The target was an NAD-binding protein from Planctomycetota, or possibly one domain of it.

Target sequence: MGDPERPRPIRDSVRFLGSFVRRPARIGAVMPSSRFLADLLVGDLETLGDGDVVVEYGPGTGPMTRVIADRLPEGAEYLGIEIDDKFVNLLRNRFPRFRFVQGSAADVSEWLERFELGDAKRIISGIPFASLPAEVQTGIADGTKDALAADGEFRTFQYAHAYPLATARRFRSTMDVRFAHFERLGPVYRNVPPAYVLVYRH

Starting nanobody, numbered sequentially along the chain: EVQLVESGGGLVQAGGSLRLFCAASGFTVSDDILAWLRQAPGKRREWVALILPLGYTYYADSVKDRFTISRDNAKNTVSLQMNSLKPEDTAIYFCARMIGLLDFLWGQGTQVTVSS

Backbone model:
Amino acid sequence: MGDPERPRPIRDSVRFLGSFVRRPARIGAVMPSSRFLADLLVGDLETLGDGDVVVEYGPGTGPMTRVIADRLPEGAEYLGIEIDDKFVNLLRNRFPRFRFVQGSAADVSEWLERFELGDAKRIISGIPFASLPAEVQTGIADGTKDALAADGEFRTFQYAHAYPLATARRFRSTMDVRFAHFERLGPVYRNVPPAYVLVYRH
Amino acid sequence: EVQLVESGGGLVQAGGSLRLFCAASGFTVSDDILAWLRQAPGKRREWVALILPLGYTYYADSVKDRFTISRDNAKNTVSLQMNSLKPEDTAIYFCARMIGLLDFLWGQGTQVTVSS
Repeated sequence: MGDPERPRPIRDSVRFLGSFVRRPARIGAVMPSSRFLADLLVGDLETLGDGDVVVEYGPGTGPMTRVIADRLPEGAEYLGIEIDDKFVNLLRNRFPRFRFVQGSAADVSEWLERFELGDAKRIISGIPFASLPAEVQTGIADGTKDALAADGEFRTFQYAHAYPLATARRFRSTMDVRFAHFERLGPVYRNVPPAYVLVYRH
Repeated sequence: EVQLVESGGGLVQAGGSLRLFCAASGFTVSDDILAWLRQAPGKRREWVALILPLGYTYYADSVKDRFTISRDNAKNTVSLQMNSLKPEDTAIYFCARMIGLLDFLWGQGTQVTVSS
């Protein structure tokens, strides 16, 4: 039967996003231009130690997950949160040492607690927030604030062409009231399309 | 339901031209990043052209200055004009929608064969 703790409004909005990815057999990463953005977005993970937690929102087919796997120190923990069950199955097969859940990024703290993980030292998002409804953005922002360790950072992206648009500005305003520190990296012109990496810290 | 249906492929002589078309449904092409991908026999799928909501375009180095991506917002279609075609352009061409960082949703594809 259904998950008894599933939050309906956020899950309904995320389910709408998930309906755009109902056909995973015709979905996948296309290299090489996106490597430069993935490299900057993941950043360095070398300072992480045993028990430190990295969370990935929306891994999809795992292009960013591969970069994380290449950089994640041996004793650090990983949790991937993906709404599409078919992507979860693909990711588990491709990265058997990593943990993946089917669920909403807005519930990140609940997933961390279920796996007996601490607050995240890194949360890395490949979700194109500018295209999500405002209430979904707010839910993920709140969940991220609650789940992020005091010295952690949340890393996401916005495409340069969308950066001045109302939806992208709304996302940044939502984050600015929740996090004390913000850094914009890039744009990564080698990426197509060019994109900024946005870094948020308490 | 999101669908992307490609057409316009065929056999063409090297140095010739071909125009591919993509009919999109279930979303609005003007609001998303659309792409053409291709897959040659025995090779990985690669992107060749992108078009962004504000009309910015990007091209892979191998097709730059020969291919032109465009869209018709009224018809909800995307097209790819391919000029100065080479045998190495032989591939199945896919219309695609960018759905996340590094990830695409694509259609069934249309075959382009360039004879020498």

All structures and binding effects here were predicted by computation, not measured in a laboratory.

The first trial was p.Arg97Tyr, in the binder's CDR3, where the arginine lay against the target's Phe20. Under this substitution, predicted binding was essentially unaffected. Tyrosine reached both Phe20 and Phe16 of the target, but the added aromatic contact brought no clear benefit, and the starting nanobody remained the working design.

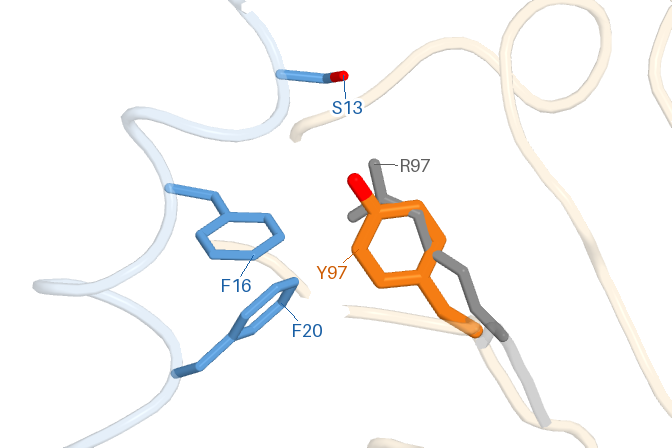
Position 97 in p.Arg97Tyr, with the old side chain gray, the new one orange, and target residues Phe16 and Phe20 blue. These views use one predicted model apiece and draw its polar contacts as dashes; the text counts only contacts that most of the models share.

Next came p.Tyr56Phe/p.Leu102Asp. Tyr56, in CDR2, rested on target His161, and Leu102, in CDR3, on target Ser34 and Pro63. The predicted outcome was a gain of affinity, and both substitutions were carried forward. Phe56 stayed against His161, while Asp102 hydrogen-bonded to the target's Ser34 and the backbone of its Val30 and Met31. These polar groups may have suited aspartate better than leucine, although neither substitution was tested alone.

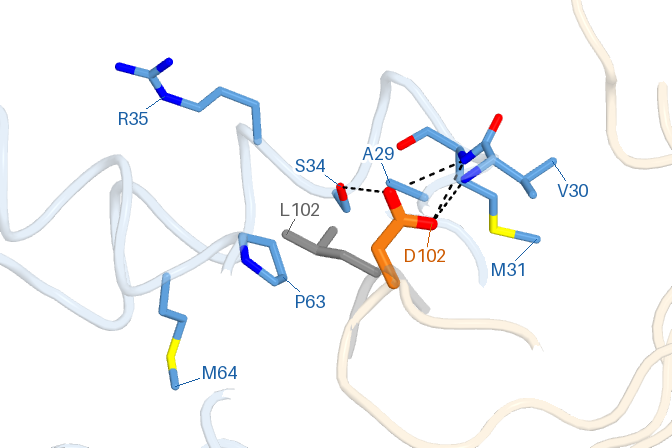
The p.Leu102Asp substitution beside target Val30, Met31 and Ser34.

The CDR3 pair p.Phe104Asn/p.Leu105Val followed. Phe104 lay over target Val30 and Met31 and shared a backbone hydrogen bond with target Gly28; Leu105 touched target Ile27. Together the substitutions greatly weakened predicted binding and were dropped. The complex could not be modelled reliably. Lost nonpolar cover was a plausible cause, since both new side chains were smaller and asparagine was polar.

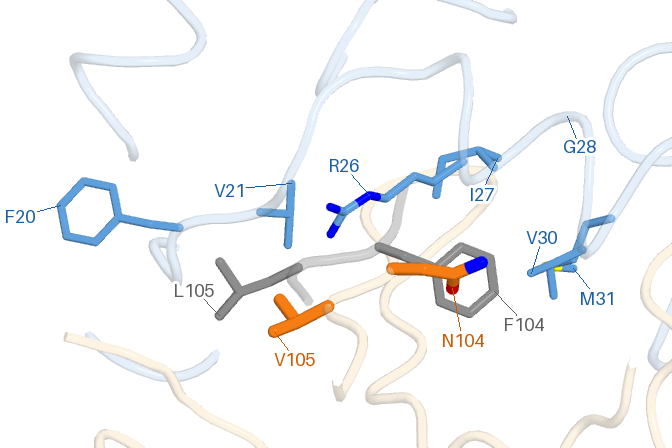
The p.Phe104Asn/p.Leu105Val substitutions near target Ile27, Gly28, Val30 and Met31.

In p.Phe56Ile/p.Met98Gln, the phenylalanine had leaned on target His161, and the CDR3 methionine had grazed target Tyr159. Relative to the working design, this did essentially nothing to predicted binding and was not kept. Ile56 preserved the His161 contact, suggesting that a ring was unnecessary, and Gln98 hydrogen-bonded to Tyr159 without evident profit.

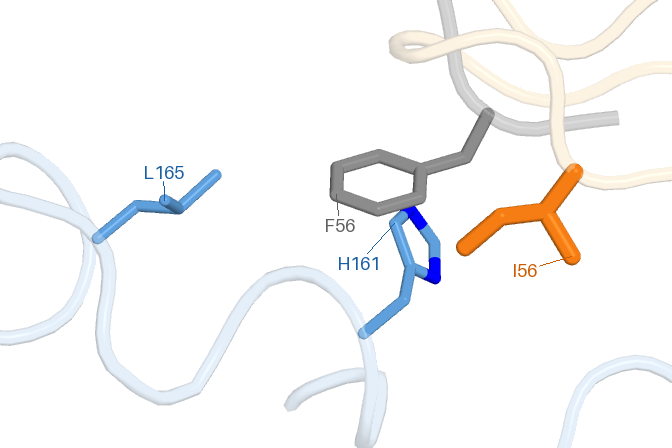
The p.Phe56Ile substitution beside target His161 and Leu165.

The p.Leu54Gly trial removed a CDR2 side chain that lay against target Leu165. The computed verdict was beneficial, and Gly54 joined the working design. Glycine only brushed Leu165, while binder Met98 settled against target Tyr159 and binder Leu101 gained a backbone hydrogen bond with target Gly126. Less bulk or a freer backbone may have let the loops seat better.

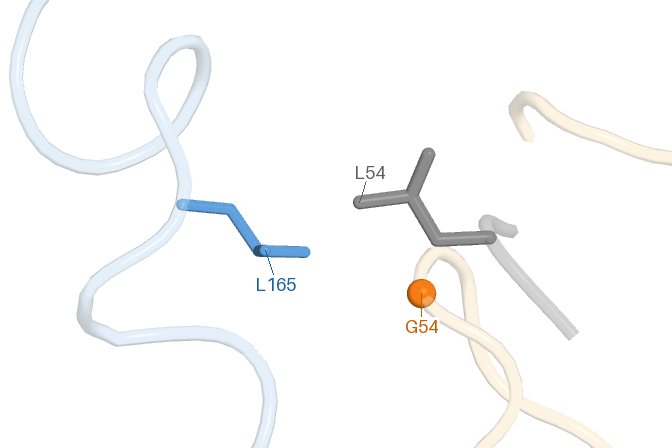
The p.Leu54Gly substitution beside target Leu165.

The p.Phe56His trial again replaced the ring next to target His161. Predicted binding was about the same, so phenylalanine stayed. Histidine kept the contact and added a hydrogen bond to His161, though binder Leu101 lost its bond to target Gly126. The new bond perhaps did little more than replace bonds to water.

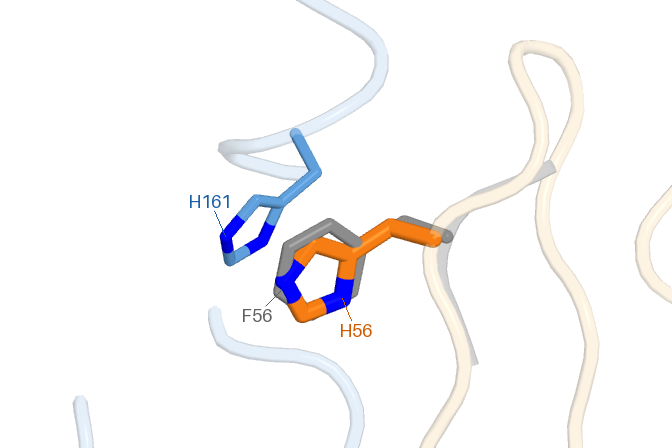
The p.Phe56His substitution beside target His161.

Next was p.Tyr58Leu/p.Ile99Asp. Tyr58, in CDR2, hydrogen-bonded to target His161 and spread across target Val192, Pro193 and Pro194; Ile99, in CDR3, met target Ile27 and Phe87. The prediction was a large loss of affinity, and the pair was discarded. No trustworthy arrangement emerged. Removing a ring from the prolines or putting a charge among nonpolar residues could each have been responsible.

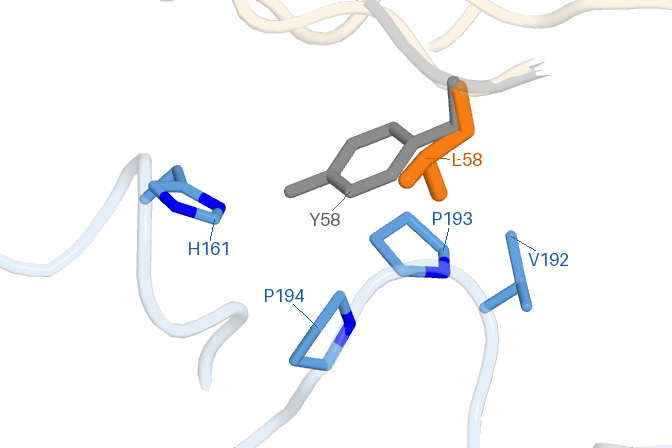
The p.Tyr58Leu substitution, overlaid on the working design's pose, near target His161 and Val192 to Pro194.

In p.Ile33Val/p.Gly100Ala, the CDR1 isoleucine had touched target Tyr159, and the CDR3 glycine had skimmed target Gly126 and Pro128. The pair strengthened predicted binding and entered the working design. Val33 retained Tyr159, Ala100 also lightly reached target Gly58, and binder Met98 gained contact with Pro128. Alanine may have steadied the loop, but these modest shifts did not reveal which substitution mattered.

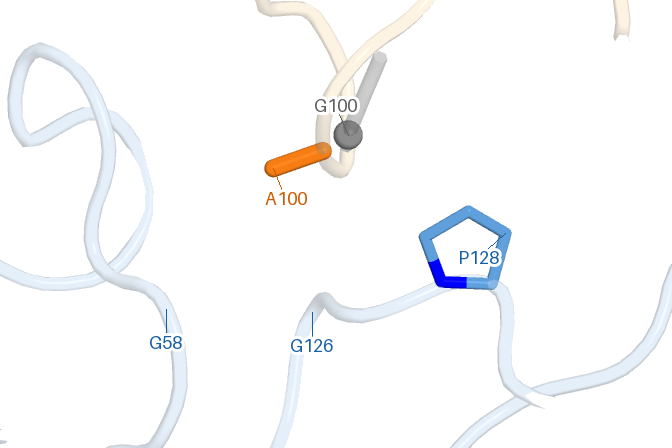
The p.Gly100Ala substitution near target Gly58, Gly126 and Pro128.

Then came p.Asp31Asn/p.Leu52Phe. Asp31, in CDR1, hydrogen-bonded through its backbone to target Ser131, while Leu52, in CDR2, sat against target Tyr159, His161 and Pro193. What this variant did to predicted binding was reduce it, so it was set aside. Asn31 had no stable contact. Phe52 kept leucine's partners, but binder residues 33, 50 and 58 each lost one, suggesting that the larger ring may have displaced its neighbors.

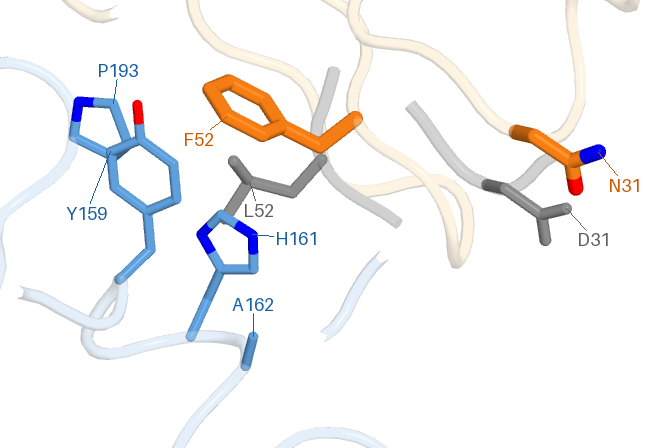
The p.Asp31Asn/p.Leu52Phe variant, with target Tyr159, His161 and Pro193.

The p.Leu50Ile trial reshaped a CDR2 side chain touching target Pro193. The computed verdict was inconsequential, and leucine remained. Isoleucine kept Pro193 and also reached target Met31, so either nonpolar shape appeared adequate.

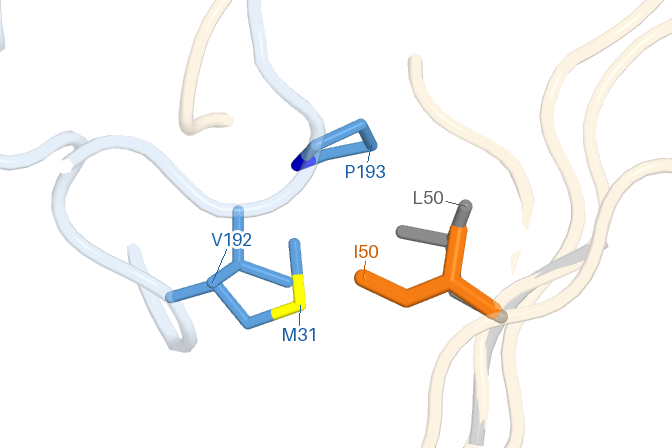
The p.Leu50Ile substitution near target Met31 and Pro193.

In p.Val33Thr/p.Phe104His, the valine had adjoined target Tyr159, and the phenylalanine had covered target Val30 and Met31 while bonding to the target's Gly28 backbone. Under this pair, predicted binding was far worse, and neither substitution was retained. The binder could not be placed with confidence. Both changes brought polarity to largely nonpolar contacts, a likely cost that could not be assigned to either alone.

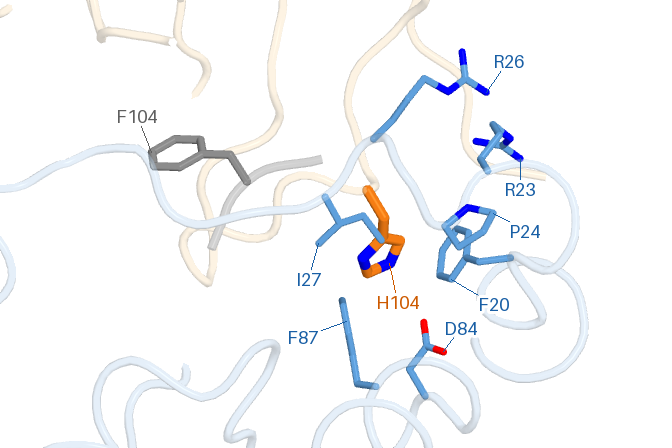
The p.Phe104His substitution, overlaid on the working design's pose, with target Phe20, Arg26, Ile27 and Phe87.

The p.Phe56Met/p.Leu105Gly trial replaced side chains resting on target His161 and Ile27, respectively. No real change in affinity was predicted, and the working design stood. Met56 held the His161 contact, while Gly105 merely grazed target Arg26. Leucine thus seemed dispensable at 105, pointing to position 104 as the likelier problem in p.Phe104Asn/p.Leu105Val.

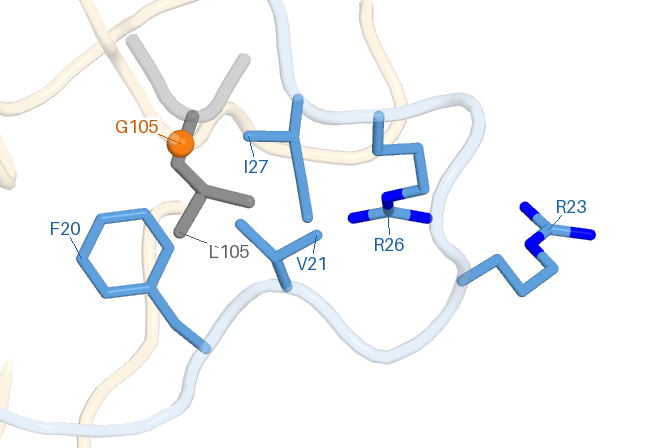
The p.Leu105Gly substitution near target Arg26 and Ile27.

Next, p.Asp31Asn/p.Asp102Gly altered the residue bonded to target Ser131 and the one bonded to target Val30, Met31 and Ser34. This left predicted binding much as it was and was not adopted. Asn31 lightly touched target Ser131 and Thr167, and Gly102 made a backbone hydrogen bond with Val30. The carboxylate at 102 therefore looked optional, and any earlier benefit there may have come from removing leucine. Tolerance of Asn31 here also cast suspicion on Phe52 in their earlier pairing.

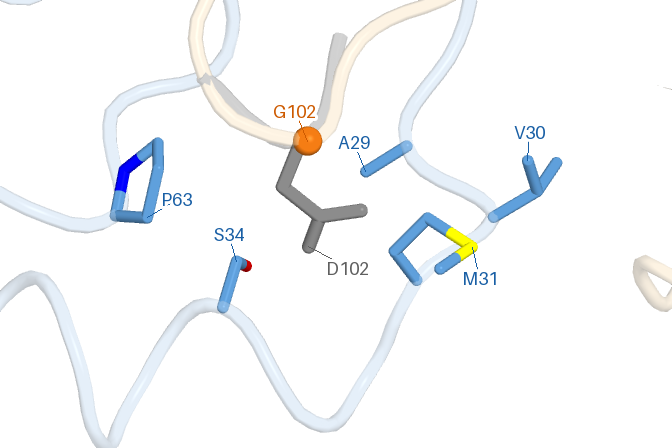
The p.Asp102Gly substitution beside target Val30, Met31 and Ser34.

The p.Phe104Glu trial changed only the residue covering target Val30 and Met31 and bonded to target Gly28. It sharply reduced predicted binding, and phenylalanine was retained. No dependable complex was obtained. Glutamate could in principle make the same backbone bond, so the likely cause was exchanging a broad nonpolar ring for a charge, consistent with the earlier polar replacements.

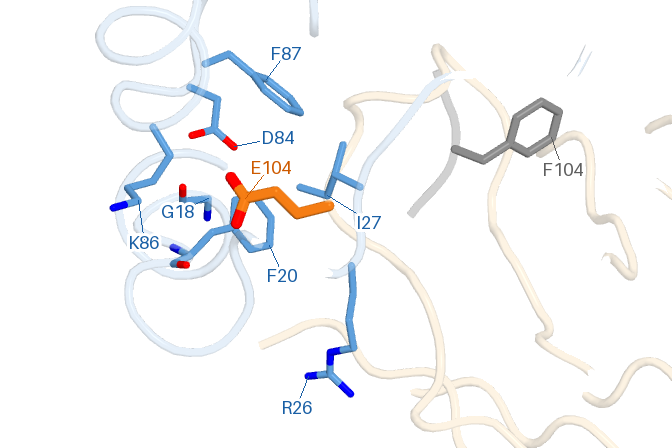
The p.Phe104Glu substitution, overlaid on the working design's pose, with target Phe20, Arg26, Ile27 and Phe87.

In p.Val33Ala/p.Leu101Pro, the valine had touched target Tyr159. The CDR3 leucine had nestled among target Leu37, Met64 and Phe157, with a backbone hydrogen bond to target Gly126. The computed verdict was strongly detrimental, and the pair was dropped. Its placement was uncertain. Proline, lacking an amide hydrogen and leucine's reach, probably fitted this pocket poorly, though the shorter Ala33 may have contributed.

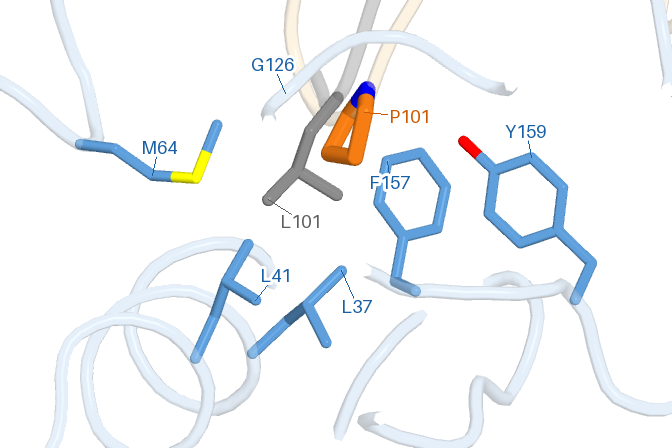
The p.Leu101Pro substitution among target Leu37, Met64, Gly126 and Phe157.

The p.Tyr58Ala/p.Phe104Ile trial replaced two rings, one against target His161 and Val192 to Pro194, the other over target Val30 and Met31. Predicted binding was far worse, leaving the working design unchanged. No credible pose was found. Both replacements were nonpolar, so ring size and shape probably mattered at one or both sites.

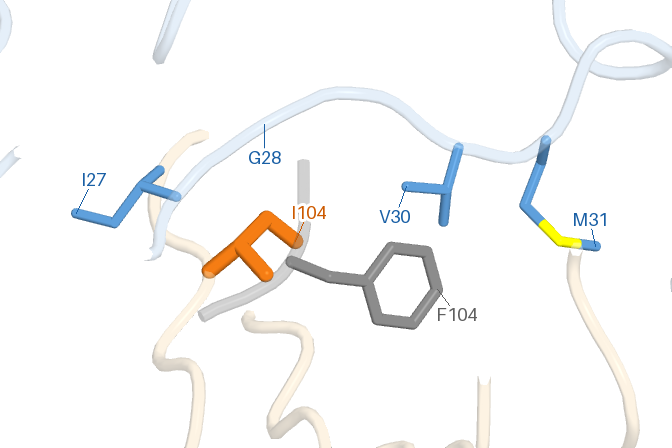
The p.Phe104Ile substitution, overlaid on the working design's pose, near target Gly28, Val30 and Met31.

The best design overall carried p.Ile33Val/p.Leu54Gly/p.Tyr56Phe/p.Gly100Ala/p.Leu102Asp. It was predicted to bind far better than the starting nanobody, with a confidently modelled interface.

Final sequence: EVQLVESGGGLVQAGGSLRLFCAASGFTVSDDVLAWLRQAPGKRREWVALILPGGFTYYADSVKDRFTISRDNAKNTVSLQMNSLKPEDTAIYFCARMIALDDFLWGQGTQVTVSS

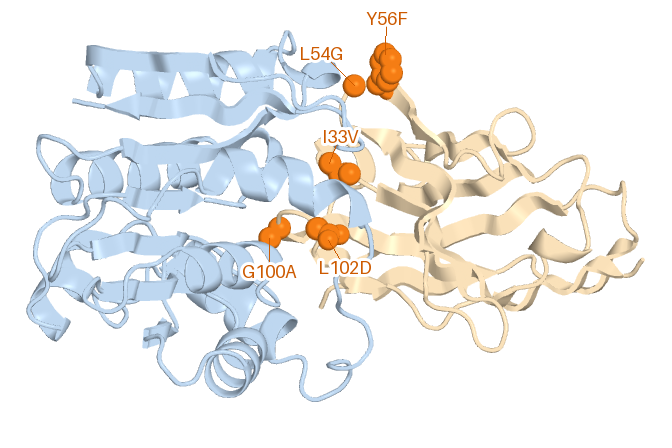
The whole final complex, with the target pale blue, the binder pale orange, and side chains that differ from the start as orange spheres.

For this target, the predictions favored a binder with phenylalanine at 104 over the target's Val30 and Met31, the best-supported requirement. They also favored leucine at 101 in the target's Leu37, Met64 and Phe157 pocket, tyrosine at 58 across its His161 and prolines 193 and 194, and isoleucine at 99 against its Phe87, although these were only changed in pairs. Binder Asp103 and Trp106 hydrogen-bonded to target Thr61 and Arg26, respectively, but were never varied.

Around this core, the predictions favored glycine at binder position 54, the pairing of Val33 with Ala100, and aspartate or glycine at 102. Positions 50, 56, 97, 98 and 105 tolerated the alternatives tried, with the caveat that Val105 appeared only alongside a change at 104, and extra contacts there brought no clear gain. The changes to avoid were charge or polarity at 104 and, less certainly, charge at 99, proline at 101, a bulky ring at 52 and loss of the ring at 58.